The target is the FAD assembly factor SdhE from Hyphomicrobiales: MAEAANDEITLVIDRSVAVVLFEFLSRTVDDADGEALVDFIEDEAEIPALWALLAGLESVLTEPMAEDYERRVLAAREAVMKRFGGAFSGKGGD

The starting antibody Fv (chains numbered sequentially, prefixed H: and L:, with target residues unprefixed): VH: EVQLVESGGGLVQPGGSLRLSCAASEFIFNQRMMSWVRQAPGKGLEWVSVINAAGNTLYADSVKGRFTISRDNSKNTLYLQMNSLRAEDTGVYYCARTPSRILRYWGQGTLVTVSS VL: DIQMTQSPSSLSASVGDRVTITCQASQDISKHFNWYQQKPGKAPKLLIFDASKLKTGVPSRFSASGSGTDFTFTISSLQPEDIATYYCHQSLSYPHTFGQGTRLEIK

Co-folded model of the target and the binder:
Amino acid sequence: MAEAANDEITLVIDRSVAVVLFEFLSRTVDDADGEALVDFIEDEAEIPALWALLAGLESVLTEPMAEDYERRVLAAREAVMKRFGGAFSGKGGD
Amino acid sequence: EVQLVESGGGLVQPGGSLRLSCAASEFIFNQRMMSWVRQAPGKGLEWVSVINAAGNTLYADSVKGRFTISRDNSKNTLYLQMNSLRAEDTGVYYCARTPSRILRYWGQGTLVTVSS
Amino acid sequence: DIQMTQSPSSLSASVGDRVTITCQASQDISKHFNWYQQKPGKAPKLLIFDASKLKTGVPSRFSASGSGTDFTFTISSLQPEDIATYYCHQSLSYPHTFGQGTRLEIK
């Protein structure tokens, strides 16, 4: 069936965004077994969906195997804040 | 529940070879990092090797060039090809699922004995 | 390579005692540090990750703290089922390394 071959989508994101998301999902979904997210989950399917995203990020990232991974995470966080973080600079208030 | 079952251990002479297998029960094995960790009799744990979903690998210096980690994602199986075995390679070999950086799920281990 | 020095190598204590195990890393590893329990004849299992976070299902008598180079693991009131060997583990960088283990026995 030709329709079955098109169940996947492609998402293009910055490598820095991918690294930040990987570290966050690793900490919350994998390391904490999803427990850190319990109060925010509406449906149990949300945890394995996040796990599937985490697995996809792991498959394309080399940073988690690098000796200086922690430094790369810090650099990625800075890059994400530079490009997308203006709303949290303290000027907007609440 | 994630279950990991190692096999392929046994008695082998120095210089010989063995291939260890680790069968995983979980559907999404092919998308995650997997590791081998070993434990000599009466001793502590030693990380041996890791492979990620993309097939990138790392090895402990003590086994580099002699051991090869690999995976067959269609069979949810992790392998460790061990060549040029030495007496100091004797121990229980565990496979472990390594999400991110922790060894969260462990198999029961398979014993490798290298002796004349 | 990052060396992990675990202390003591063995420990004997009574049921109800407070037990403390320490681990020191040869360089700053932040909180990329974990504790495992291995009962005789069994595989290790994760107890504590990210230096201080208990894995789901681990009894509250277990706790841990530390960051950087010095890490501490505590059992507040030792129970008979806590007889095991405990290992610390750094997960900052490969090769991942473990402490040599602490064998905990009753009495």

All structures and binding outcomes here are computer predictions, not measurements.

Taken as a pair, L:S52N/L:Y94W appears binding-neutral in the prediction, so the starting design remains the parent. L:52 makes no steady contact either way. In CDR-L3, tryptophan keeps tyrosine's packing against M65 and adds a hydrogen bond to the P64 backbone, without evident benefit.

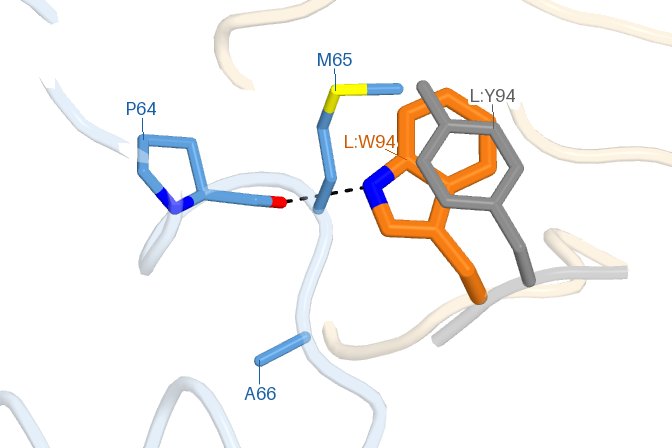
L:Y94W beside P64, M65 and A66, with the old side chain gray, the new one orange and target residues blue. In every panel, a dashed line is a polar contact in that particular model; the text counts only contacts that most of the models share.

The predicted consequence of H:A54F/L:Y94W is weakened binding, and the parent stays. The model cannot place this variant reliably. Since the tryptophan was just tolerated, suspicion falls on the bulky phenylalanine in CDR-H2, where alanine only grazed S59.

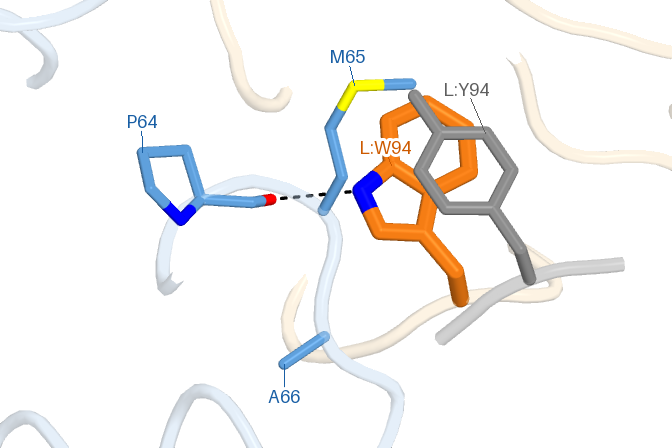
L:Y94W near P64, M65 and A66.

In the next variant, H:L58A/H:R104I renders the binder less sticky in the model, again with no dependable pose, and is dropped. Alanine shortens a side chain that rested on M65, while isoleucine cannot reproduce arginine's hydrogen bonds to the D30 and D31 backbone. Either loss could matter.

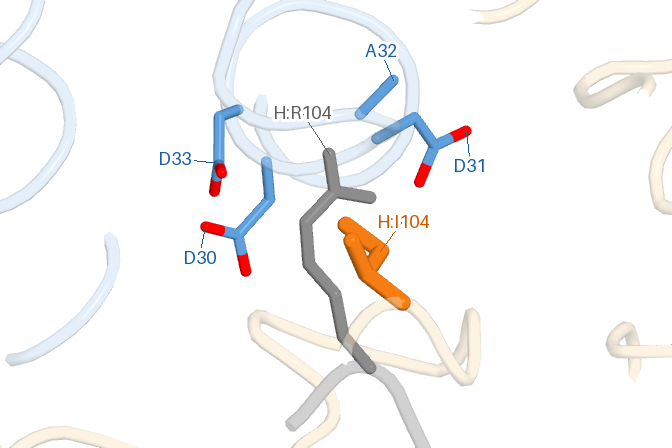
H:R104I near target residues D30 to D33.

Put simply, H:A53D/H:Y105R/L:S93G is predicted to make this binder stick less tightly, so it is set aside. In the parent, H:A53 sits against S59, L:S93 meets E67 and H:Y105 brushes D33. Aspartate near E58 could be repelled, but without a trustworthy pose that remains a guess.

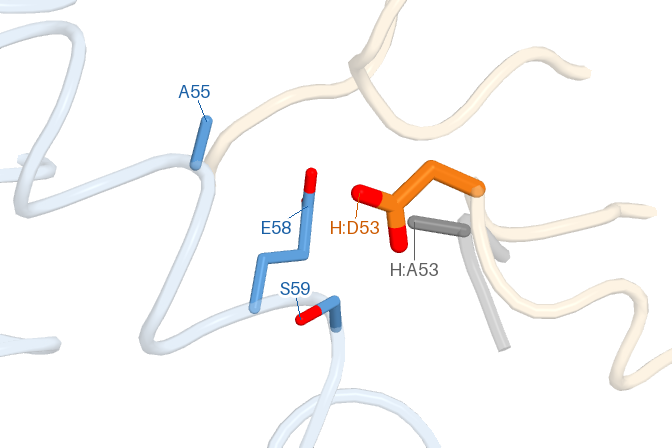
H:A53D near A55, E58 and S59.

Owing to H:P99T/H:R104K, the modelled complex strengthens, and this variant becomes the parent. Both replacements are in CDR-H3. Threonine keeps proline's packing on D30 and adds a hydrogen bond to D31. Lysine retains arginine's bond to the D30 backbone, gives up the one to D31 and forms a salt bridge with D33. A hydroxyl and a positive charge plausibly suit this acidic patch, though their contributions cannot be separated.

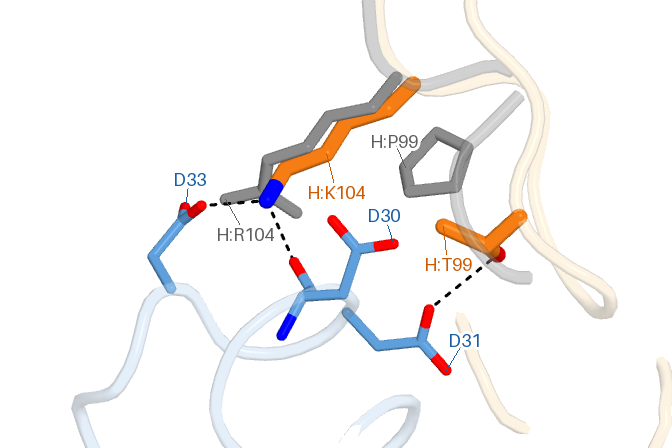
H:P99T and H:R104K beside D30, D31 and D33.

Taken together, H:L58R/H:R97Y/L:L92V appears to leave predicted binding unchanged and is not kept. H:R58 still lies against M65 and adds a hydrogen bond to its backbone and a salt bridge with E67. H:Y97 trades a salt bridge with D30 for a hydrogen bond, and valine meets E70 as leucine did. Gains and losses may cancel.

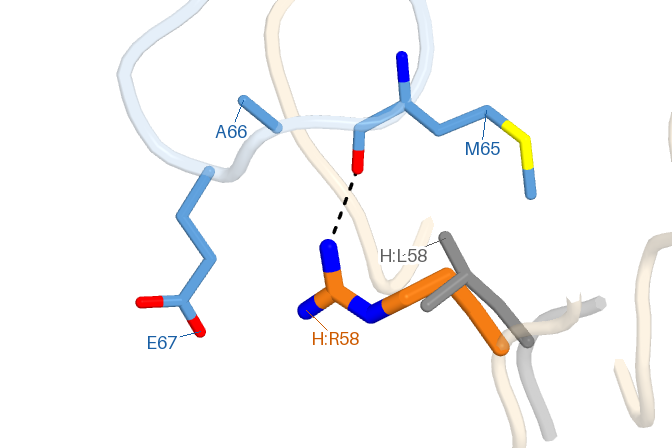
H:L58R beside M65, A66 and E67.

The computed consequence of H:R32H/H:S100P/L:D50G is weakened binding, so the parent holds. In CDR-H1, histidine touches W51 but loses arginine's salt bridge with D30 and its contact with L54. Proline packs against F22 and Y69 where serine met P64, and glycine removes a negative charge near D31. Those two changes look helpful, making the lost arginine the likelier cause.

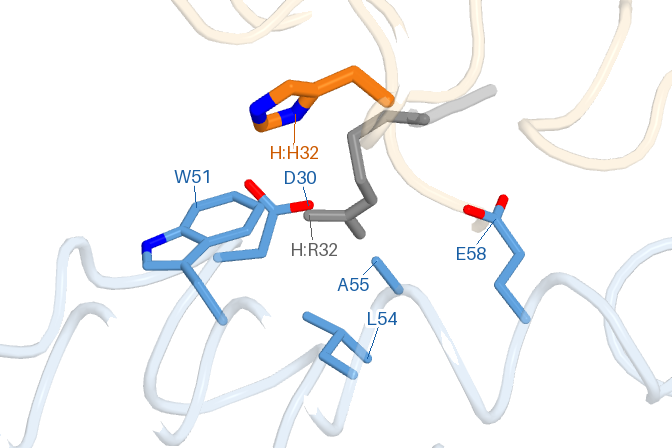
H:R32H near D30, W51, L54, A55 and E58.

In the model, H:S100A/L:L92V renders the binder stickier, and both replacements are carried forward. H:100 shifts its contact from P64 to F22, an aromatic ring that probably suits a methyl group better than a hydroxyl. L:V92 keeps the E70 contact. Nearby, new salt bridges join H:R101 to E70 and H:K104 to D30, so the loops may simply seat better.

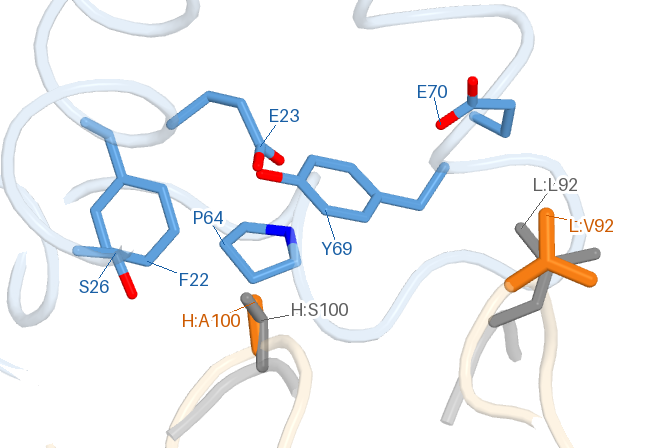
H:S100A and L:L92V near F22, P64, Y69 and E70.

Put simply, H:Q31A/L:Y94W is expected to leave this binder sticking about as before, and the parent is unchanged. Tryptophan again adds its hydrogen bond to the P64 backbone. Alanine loses glutamine's contact with A55, however, and H:A100 slips off F22, which may offset the gain.

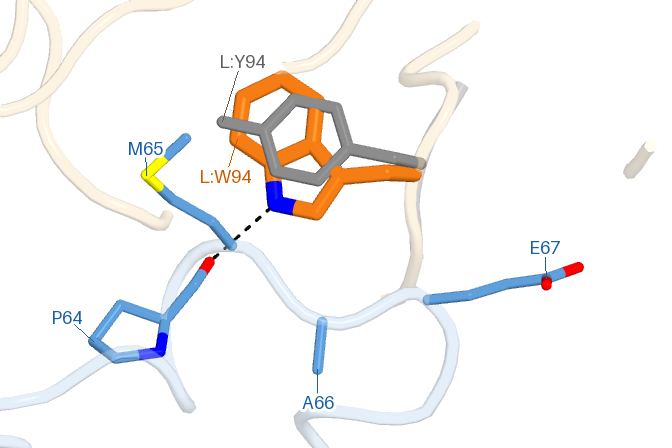
L:Y94W beside target residues P64 to E67.

Owing to H:R32T/H:R97K, the predicted complex weakens, and neither is retained. In this parent, H:R32 rests on A55 and pairs with E58, while H:R97 pairs with D30. Threonine only skims W51, and lysine makes no lasting contact despite keeping the charge. Arginine's reach and multiple hydrogen-bond donors may be what these sites use.

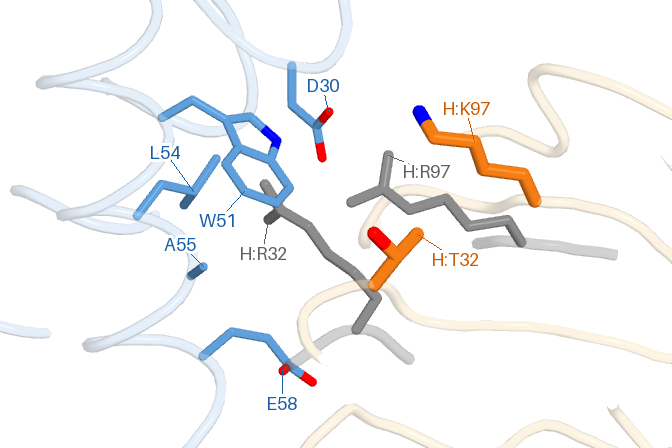
H:R32T and H:R97K near D30, W51, A55 and E58.

Taken as a pair, H:N52E/L:F49V appears to disfavor predicted binding strongly and is discarded. Glutamate keeps asparagine's M65 contact and reaches T62, but brings negative charge to an already acidic target. At framework position L:49, phenylalanine covered D31 and A32, whereas valine scarcely reaches D31. Both changes could contribute.

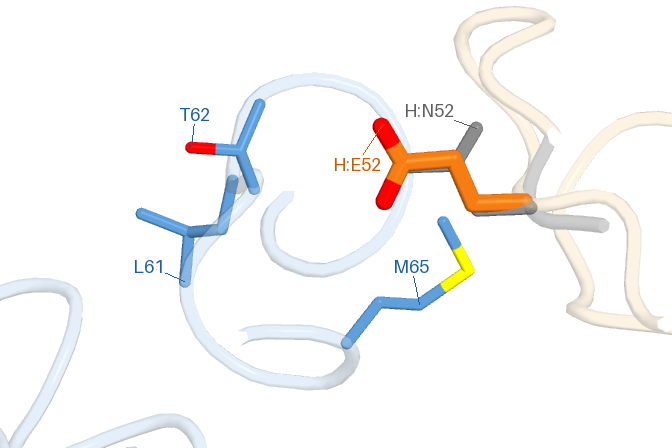
H:N52E beside L61, T62 and M65.

The modelled consequence of H:Q31A/H:N56Q is preserved binding, and the parent stays. This time alanine keeps the A55 contact. The longer glutamine in CDR-H2 touches T62 as well as M65, apparently to little advantage.

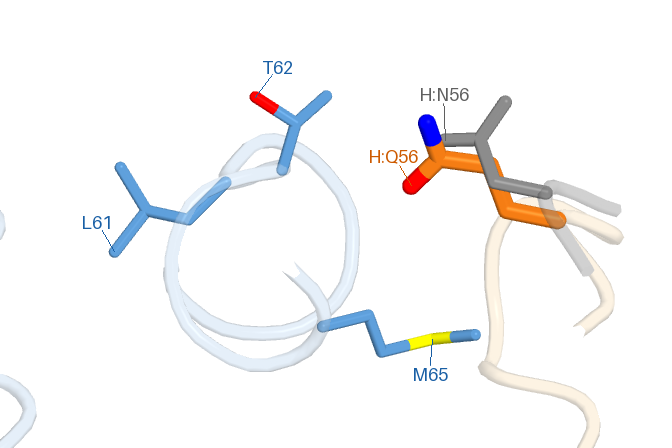
H:N56Q beside L61, T62 and M65.

In the prediction, H:T57A/H:L58R/L:Y94W renders the binder stickier, giving a new parent. Where leucine and tyrosine only packed on M65, both new residues also grip the target's backbone. H:R58 hydrogen-bonds to the M65 main chain and lies along M65, A66 and E67. L:W94 bonds to the P64 main chain, covers M65 and A66, and pairs its own backbone with that of E67. H:A57 gives up only a faint M65 contact. Neither larger residue brought a gain in earlier variants, so they may work best together, although H:T57A or the changed parent could also matter.

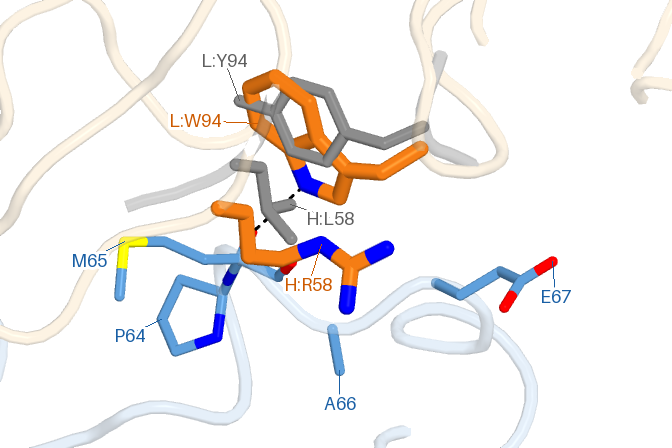
H:L58R and L:Y94W along target residues P64 to E67.

Put simply, H:A100F/L:F49N is predicted to make this binder stick far less tightly, and it goes no further. H:F100 meets the same F22, P64 and Y69 that alanine now touches, so its bulk finds no new partner and may crowd the site. L:N49 loses A32 and hardly contacts D31. This is another steep drop accompanying a smaller residue at L:49.

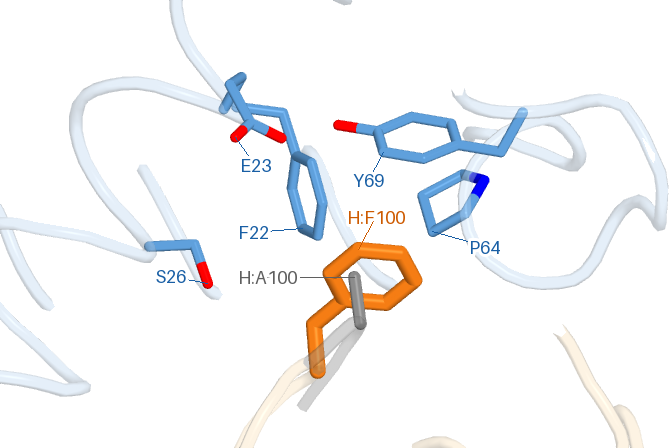
H:A100F beside F22, P64 and Y69.

Owing to H:R97T/L:F49M, the computed complex weakens, so the parent stands. Methionine preserves the packing on D31 and A32, which may explain why the drop is milder than in the valine and asparagine variants. Threonine loses the D30 salt bridge, and the one between H:R32 and E58 disappears too.

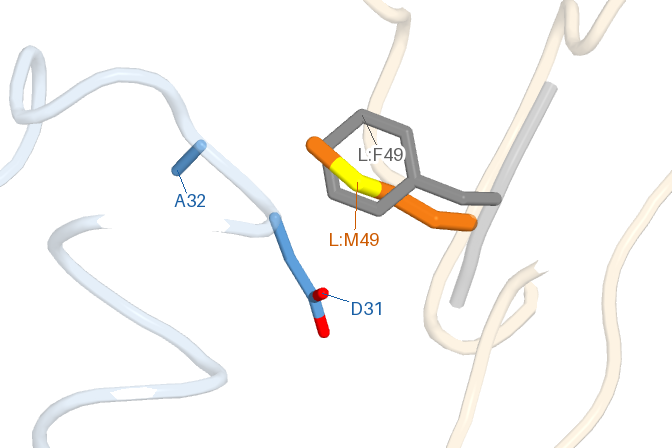
L:F49M beside D31 and A32.

Taken together, H:A54L/H:A100P appears binding-neutral in the model and is not adopted. Leucine packs against S59 and V60, where alanine made only glancing contact with S59. Proline keeps alanine's contacts with F22, P64 and Y69, consistent with a site that accepts compact nonpolar residues.

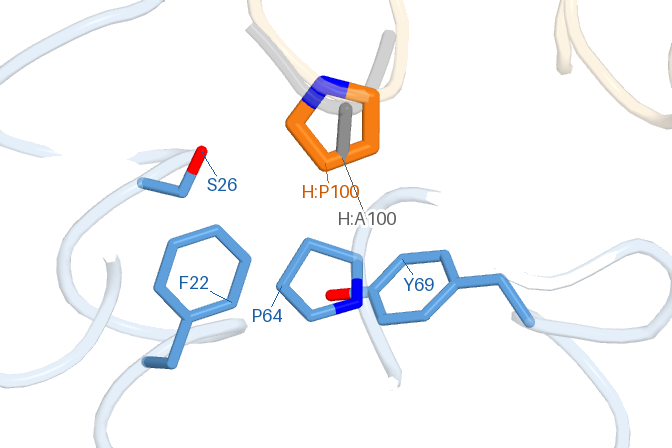
H:A100P beside F22, P64 and Y69.

The predicted consequence of H:Q31A/L:V92L is greatly weakened binding, and the parent is retained. The direct contacts do not explain it, since H:31 still touches A55 and L:92 still touches E70. Elsewhere, H:N52 loses a hydrogen bond to the L61 backbone and H:M33 leaves P64. H:Q31A was tolerated in earlier pairs, which hints that leucine fits this parent poorly, but it was not tried alone here.

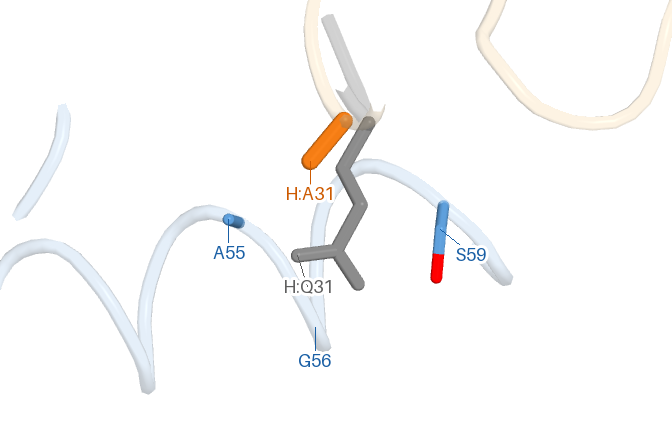
H:Q31A near A55, G56 and S59.

The best design overall therefore carries H:T57A/H:L58R/H:P99T/H:S100A/H:R104K/L:L92V/L:Y94W. Its predicted binding is far better than that of the start, with moderate confidence in the modelled interface.

Its sequence is: VH: EVQLVESGGGLVQPGGSLRLSCAASEFIFNQRMMSWVRQAPGKGLEWVSVINAAGNARYADSVKGRFTISRDNSKNTLYLQMNSLRAEDTGVYYCARTTARILKYWGQGTLVTVSS VL: DIQMTQSPSSLSASVGDRVTITCQASQDISKHFNWYQQKPGKAPKLLIFDASKLKTGVPSRFSASGSGTDFTFTISSLQPEDIATYYCHQSVSWPHTFGQGTRLEIK

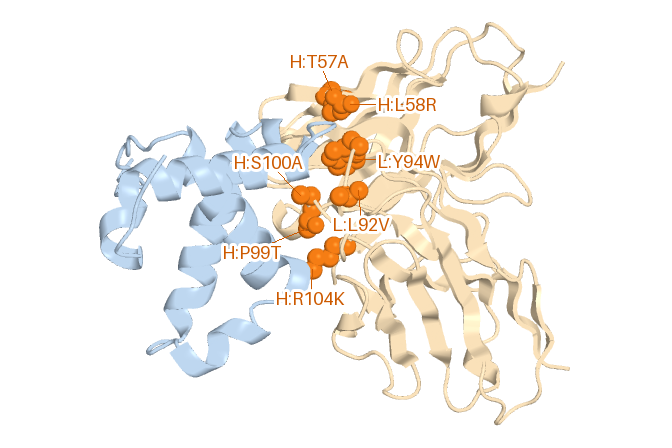
The final complex, with the target pale blue, the binder pale orange and side chains that differ from the start as orange spheres.

On this target, the predictions favor positive charges and hydrogen-bond donors facing the acidic residues. That means H:R97, H:T99 and H:K104 against D30, D31 and D33, with H:R32 reaching E58 and H:R101 reaching E70. A large hydrophobic side chain at L:49, preferably phenylalanine, covers D31 and A32.

Along P64 to E67, they favor large residues that both pack and bond to the backbone, as H:R58 and L:W94 do together, supported by H:M33 and H:N52. The site lined by F22, P64 and Y69 appears to suit a compact nonpolar residue at H:100, and valine is the safer choice at L:92.

The changes to avoid are shrinking L:F49, removing the salt-bridging arginine at H:32, leaving D30 without a partner at H:97, putting acids at H:52 or H:53, and placing isoleucine at H:104 or phenylalanine at H:54 or H:100. Each accompanied weaker predicted binding, though always alongside other replacements, so the individual blame is an inference.